User: What surface of the target does this minibinder cover? The target is a PemK-like, MazF-like toxin from a type II toxin-antitoxin system of Halobacteria.

Target sequence: MVVASDPFGNTPRRPYLIISGQDHPFTGQQYIALGITTKEYPAGLSLANTFEAGTLNRESFVSPWAVVSLMDIDIDRAVARLTTEFVDTAVEAMMEYVFA

Starting binder, 88 residues: SSEEAFDALERRAREAPGVSEADKQVLLDFAADLRGFLRLGLVDPMIDFLKEKYGGPNRRRLPPELKEIRKAFFVERMRAARESSKYN

Expert: It covers a hydrophobic face of the target's last helix, with V91, M94, M95, V98 and F99 bordered by acidic D88, E92 and E96, and extends over the target's I32 and the loop around S20. The binder's third and fourth helices make most of the contacts, while its tail reaches a patch around the target's Y31. All structures and binding effects described here are computed, and none has been measured.

User: What do V26T and D44R do?

Expert: The modelled interface improves. In helix 3, D44 only grazes the target's Q30, I32 and S69, whereas R44 rests against I32, hydrogen-bonds to S69 and makes a backbone hydrogen bond to target D23. Position 26 has no lasting target contact, so the longer arginine is the likelier contributor, though it is not tested alone. This variant becomes the reference.

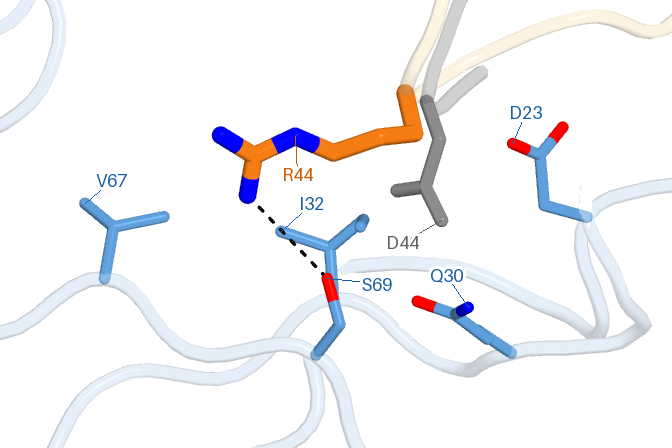
D44R near target D23, Q30, I32 and S69, with the old side chain gray, the new one orange and target residues blue. In every panel, a dashed line is a polar contact in that particular model; some don't hold up in repeat predictions, and the text doesn't count them.

User: And adding G36R, V43M, L50I and R70M?

Expert: The modelled interface improves again. M43 keeps valine's contacts with target S20 and I32 and also reaches Q30 and Y31. I50 touches target V98 as well as F99, M70 lies against F99 where arginine met M95, and position 36 stays off the target. Binder K71 also gains a salt bridge to target E96. Better nonpolar coverage may explain the gain, but no substitution can be singled out. All four carry forward into the new reference.

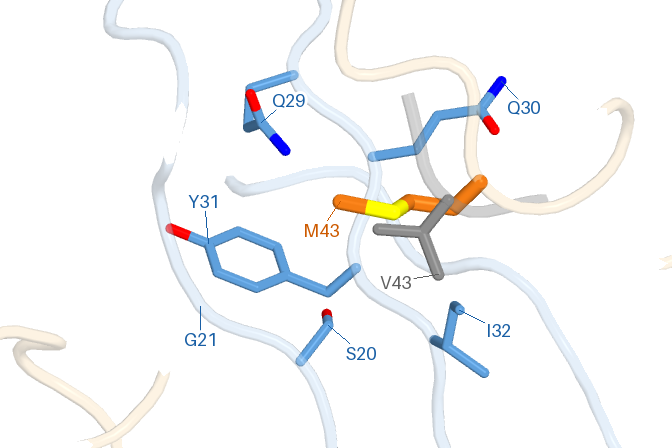
V43M among target S20, Q30, Y31 and I32, with the old binder laid onto the new pose.

User: How do L38V and L42K fare?

Expert: The modelled interface deteriorates, so the reference stands. In helix 2, V38 settles against target D23, which leucine only brushed, while loop position 42 remains at the fringe of target Q30. A nonpolar group beside a carboxylate may offer little, and valine favors helices less than leucine does.

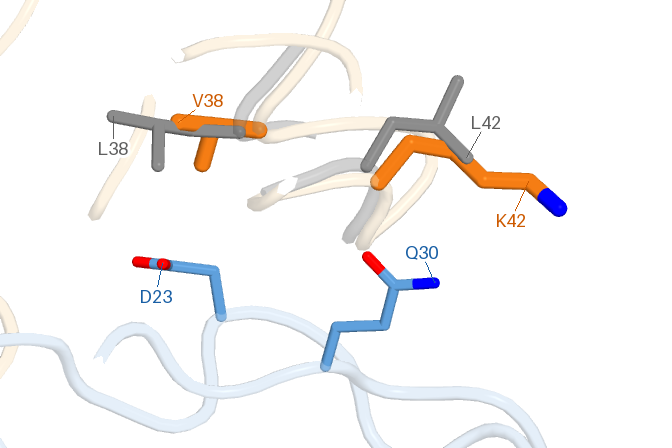
L38V and L42K with target D23 and Q30.

User: What about L38Y, I47L, K67T and K86H?

Expert: The modelled interface holds about level, and the reference is kept. L47 retains target I32 and adds M94, while H86 gives up the tail's salt bridge to target D72. Positions 38 and 67 remain marginal. Gains and losses may cancel, or each may matter little.

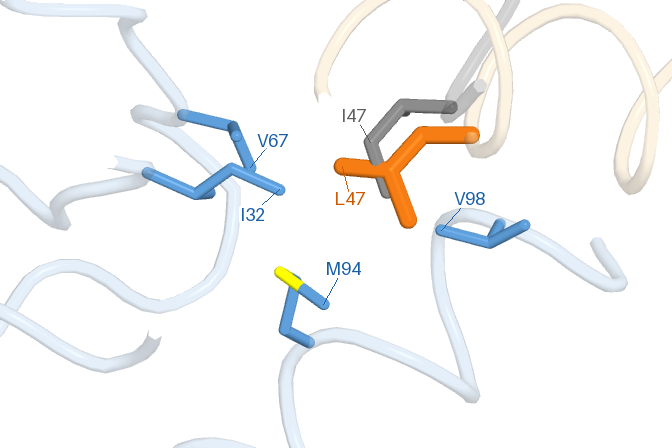
I47L beside target I32, V67, M94 and V98.

User: Suppose L38V comes with K51A?

Expert: This pair makes the modelled interface deteriorate. V38 again meets target D23. In helix 3, alanine hardly reaches target V98, which the long lysine lay against, and neighboring I50 loses target F99. A looser hold on the end of the target helix is a plausible cost, though L38V may share the blame.

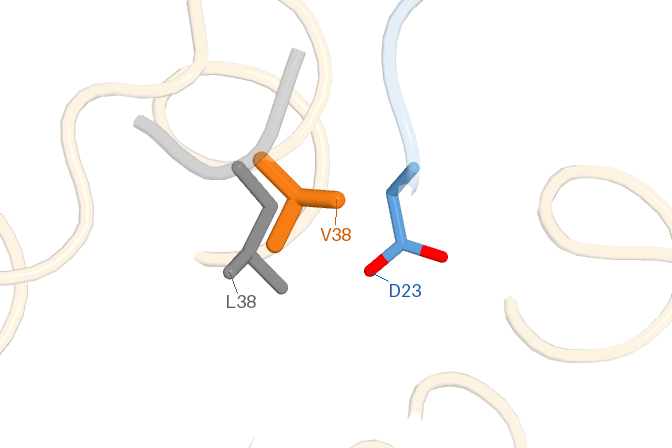
L38V next to target D23.

User: What happens with F6Y and L9N?

Expert: The modelled interface deteriorates. Neither helix 1 position touches the target consistently, before or after, so contacts do not explain it. The more polar side chains might disturb the binder's own packing.

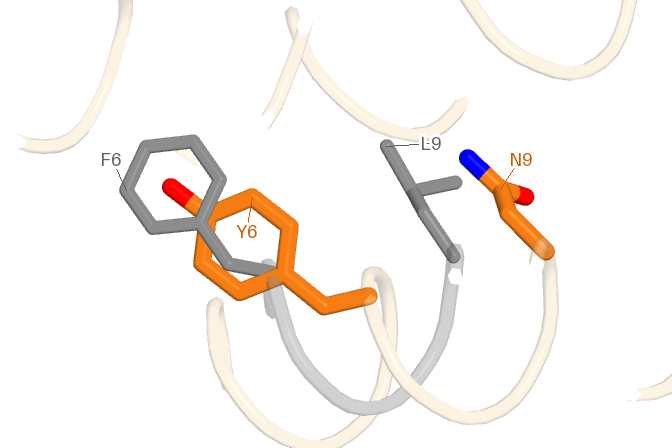
F6Y and L9N, with no target residue close enough to be drawn.

User: And R39N, M43K, G56I and V75N?

Expert: The modelled interface deteriorates sharply, and no reliable bound arrangement emerges. In the reference, M43 nestles by target Y31 and I32, V75 lies along target D88, V91 and E92, and G56 bonds backbone to backbone with target A100; R39 is peripheral. Polar groups at packing sites, or a loop deprived of glycine's flexibility, could each be responsible.

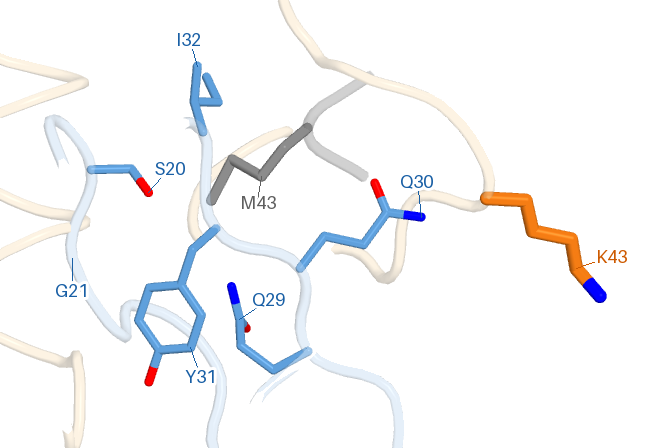
M43K near target S20, Q30, Y31 and I32, with the variant laid onto the earlier design's pose.

User: What comes of R39A, K51H, E68H and A81V?

Expert: Here the modelled interface deteriorates. A39 loses a faint touch on target H24, H51 keeps target V98 and hydrogen-bonds to its backbone, and V81 presses on target G21. H68 removes a negative charge near the target's E92 and E96. Much of this looks favorable, so the contacts leave the decline unexplained.

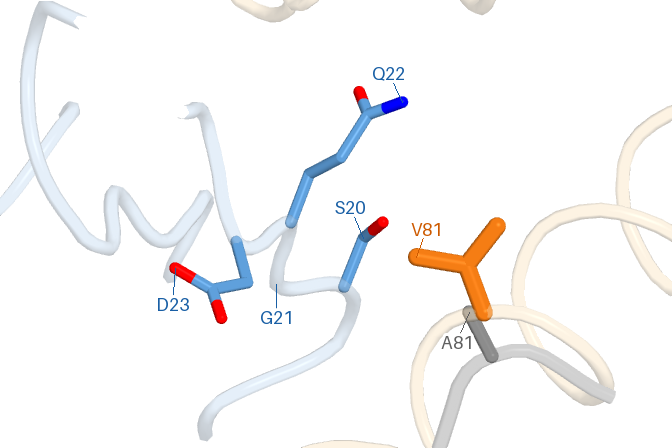
A81V beside target S20, G21, Q22 and D23.

User: How about S2I, G56Y, K71M and F74M?

Expert: The modelled interface deteriorates greatly, leaving the binder's placement uncertain. In the reference's helix 4, K71 lies across target M95 and F99 and pairs with E96, while F74 covers target V91, M94 and M95. Methionine supplies neither the charge nor the ring, which may matter, though the loop glycine is lost too. S2 was scarcely involved.

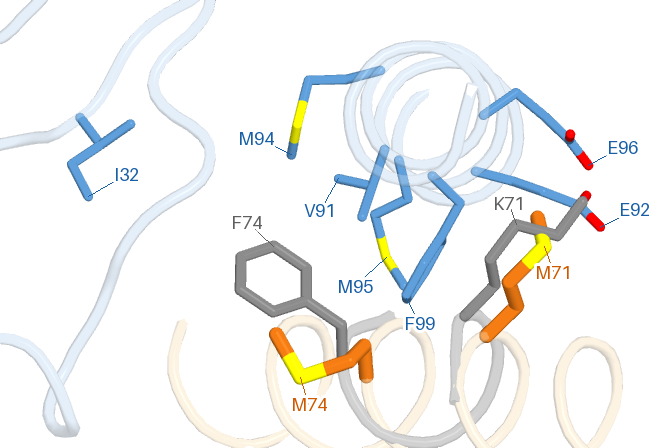
K71M and F74M with target V91, M94, M95, E96 and F99.

User: What do D7L and K51A give?

Expert: The modelled interface deteriorates. Position 7 stays clear of the target, and this time A51 still contacts target V98, so no lost contact accounts for it. Both variants with K51A decline, hinting that lysine is preferable, but neither isolates it.

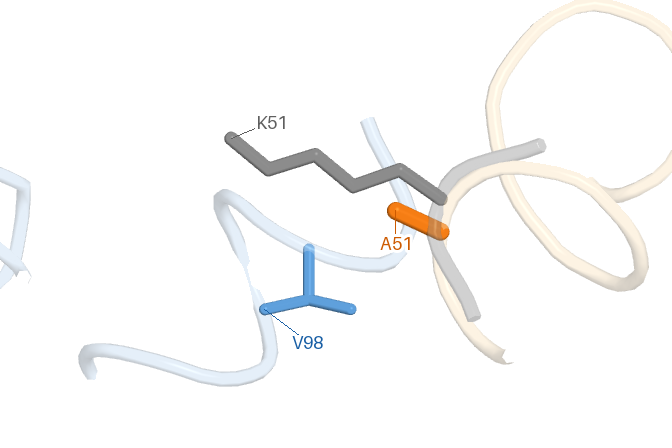
K51A beside target V98.

User: And R39D with Y87W?

Expert: With these, the modelled interface deteriorates. In the tail, Y87 fits among target V2, I18, Y31 and I75 and hydrogen-bonds to D72. Tryptophan keeps most of that but trades I18 for the target's R77 and A78, perhaps because the larger ring sits differently. D39 gains a backbone hydrogen bond to target H24, yet its reversed charge is another possible cost.

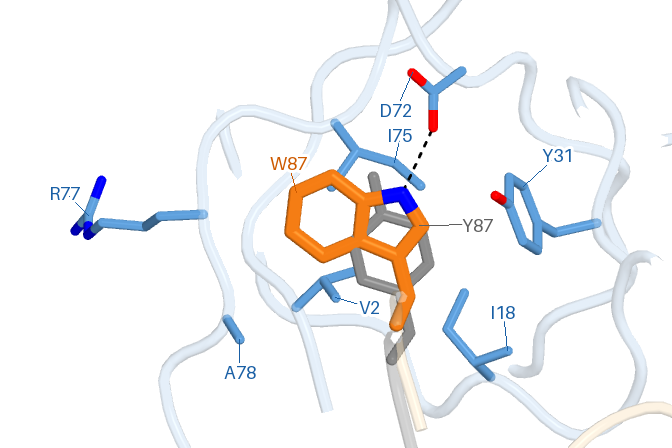
Y87W among target V2, I18, Y31, D72, I75, R77 and A78.

User: What is the effect of L40F and E68H?

Expert: The modelled interface deteriorates. Position 40 has no stable target contact in either form, and H68 ends the apparent repulsion from target E92 and E96. The contacts offer no explanation, and neither variant that removes this like charge comes out ahead.

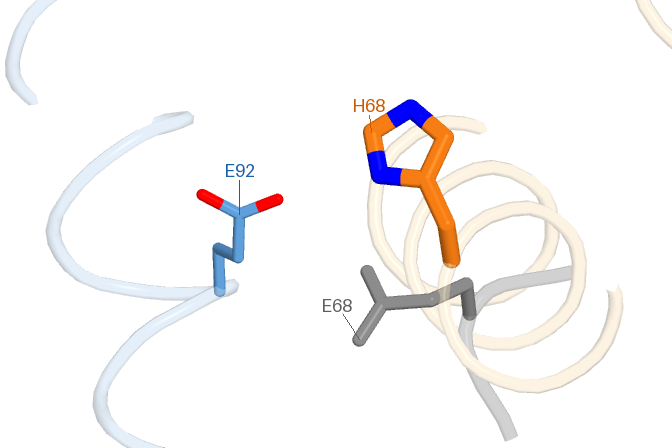
E68H near target E92.

User: What about K71A and M78F?

Expert: The modelled interface deteriorates markedly. A71 keeps target M95 but loses F99 and the E96 salt bridge. F78 spreads from target S20 onto I19, I32, V91 and M94, while binder I50 loses target V98 and binder G56 its bond to target A100. The bulky ring may shift the helices, or the missing lysine may release that end of the interface.

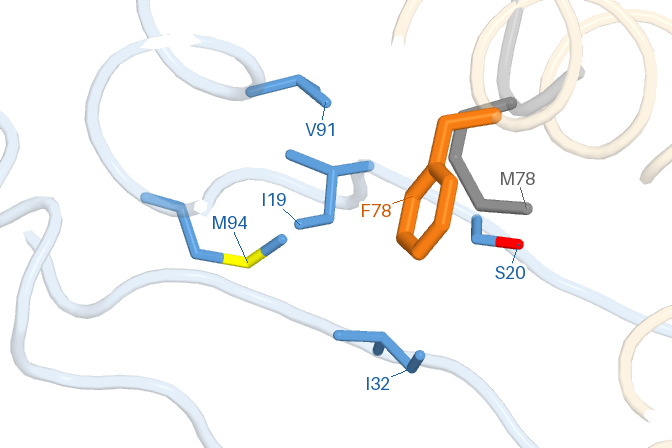
M78F with target I19, S20, I32, V91 and M94.

User: How does a variant with R39H, M43L, F74W and N88Y do?

Expert: Its modelled interface deteriorates steeply. L43 retains only target I32, losing S20, Q30 and Y31, and W74 loses target V91. Y88 adds a hydrogen bond to target T84, and position 39 stays peripheral. The losses suggest that shape matters at 43 and 74, beyond simply being hydrophobic.

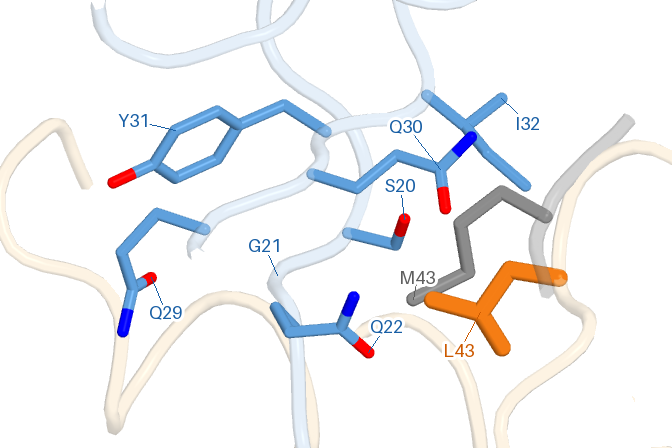
M43L near target S20, Q30, Y31 and I32.

User: And P45S with R77F?

Expert: The modelled interface deteriorates by a wide margin. The binder's R77, in helix 4, forms a salt bridge with target D23, while phenylalanine finds no steady partner. That lost pairing is a likely cause, although replacing P45, which only skims target Q30, could also alter helix 3.

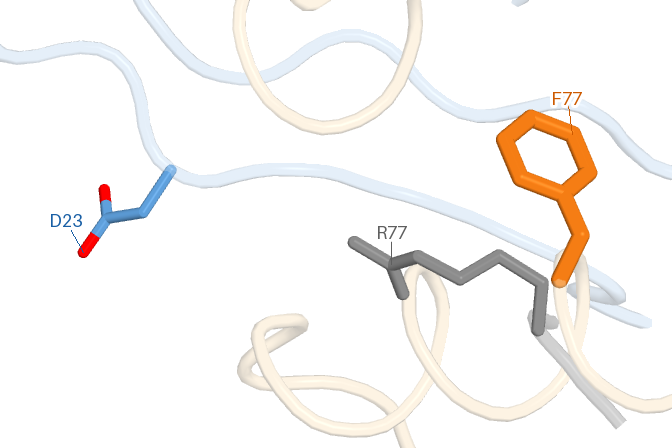
R77F beside target D23.

User: What do F74I and R79H change?

Expert: The modelled interface deteriorates severely. I74 keeps target M95 and picks up F99, but lets go of V91 and M94. H79 hydrogen-bonds to target D88 in place of arginine's salt bridge and loses target T84. Both shorter side chains plausibly fit the target helix less well.

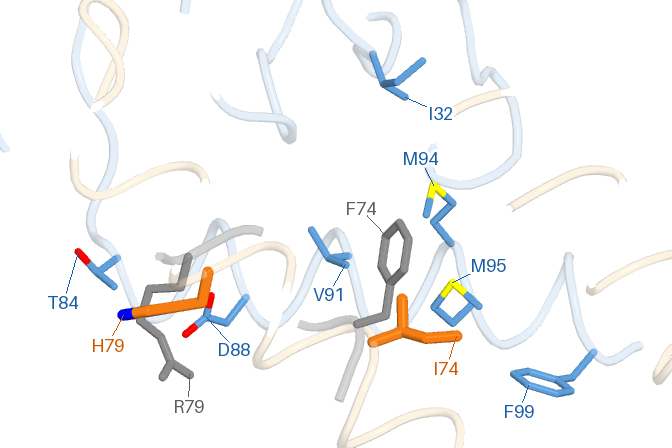
F74I and R79H with target T84, D88, V91, M94, M95 and F99.

User: Suppose the substitutions are G56F, F74Y, R79Y and Y87E?

Expert: The modelled interface deteriorates drastically, with no dependable pose from which to read new contacts. The variant adds a hydroxyl to the ring that faced target V91, M94 and M95, removes a charge paired with target D88, and puts an acid where Y87 met a largely nonpolar patch. Any of these, or losing the loop glycine, could contribute.

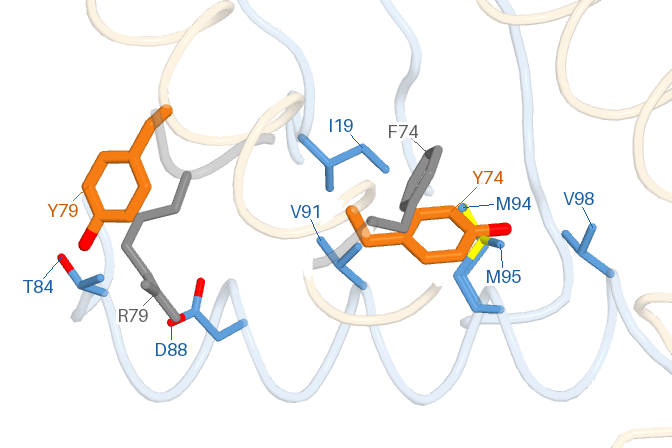
F74Y and R79Y near target D88, V91, M94 and M95, with the variant laid onto the earlier design's pose.

User: What about M70L, V75H, R77K and K86Y?

Expert: Again the modelled interface deteriorates greatly, and the binder cannot be placed with confidence. In the reference, M70 meets target F99, V75 sits against the target helix, and R77 and K86 pair with target D23 and D72. Histidine may crowd position 75. Losing the K86 bridge seems insufficient alone, since the variant containing K86H holds level.

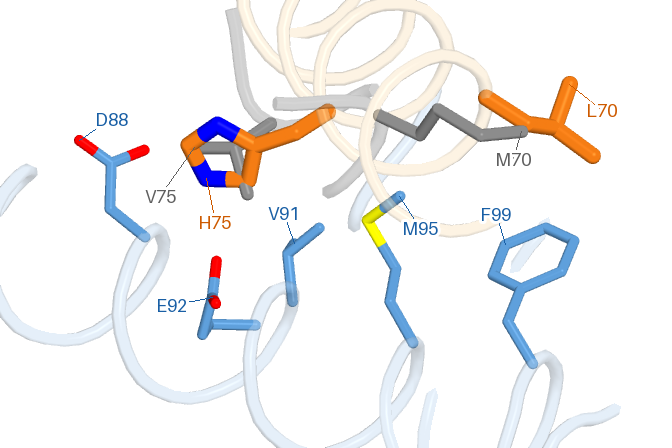
V75H and M70L with target D88, V91, E92, M95 and F99.

User: And Y54F, R77I, A81N and S85Q?

Expert: The modelled interface deteriorates sharply. F54 preserves the contact with target F99, N81 hydrogen-bonds to target S20 and G21, and Q85 to target Q29. However, I77 loses the salt bridge to target D23. As with R77F, that loss accompanies a large decline, which suggests it matters without proving it.

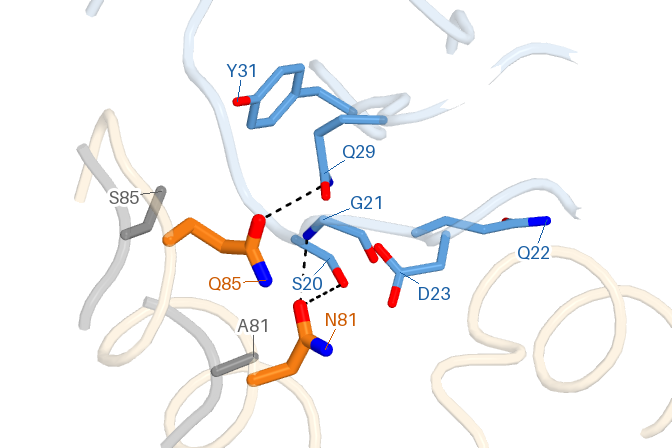
S85Q and A81N near target S20, G21, D23 and Q29.

User: Which design is best overall, and what does this target want?

Expert: The best carries V26T, G36R, V43M, D44R, L50I and R70M. Its modelled interface improves greatly over the start and is predicted with confidence.

Final sequence: SSEEAFDALERRAREAPGVSEADKQTLLDFAADLRRFLRLGLMRPMIDFIKEKYGGPNRRRLPPELKEIMKAFFVERMRAARESSKYN

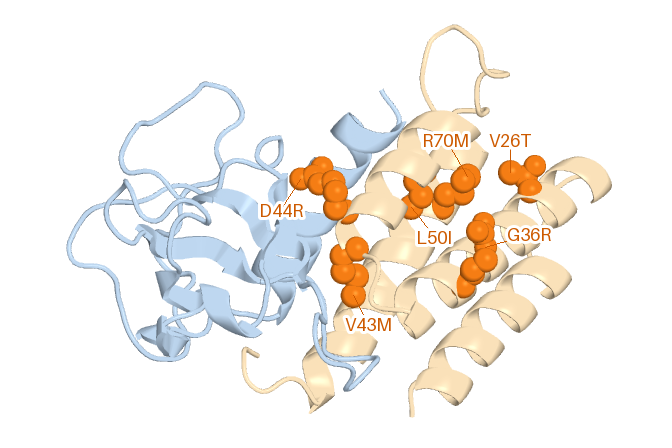
The whole final complex, with the target pale blue, the binder pale orange and side chains that differ from the start as orange spheres.

The predictions favor a closely fitted hydrophobic center with charged partners around it, though every substitution is tested in company and individual roles are inferred. In helix 3, they favor flexible M43 against the target's Q30 to I32, long R44 reaching target V67, and I50, K51 and Y54 around target V98 and F99, followed by glycine at loop position 56. In helix 4, they favor nonpolar M70, a phenyl ring at 74 and compact V75 along the target helix. Tyrosine at 87 suits the patch formed by target V2, I18, Y31 and I75.

Around that center, they favor long, positive side chains: K71 for target E96, R77 for target D23, and R79 and R82 for target D88. They disfavor variants that remove the charges at 71, 77 or 79, reshape 43 or 74, or add bulk at 56, 75 or 78, even when new contacts appear elsewhere.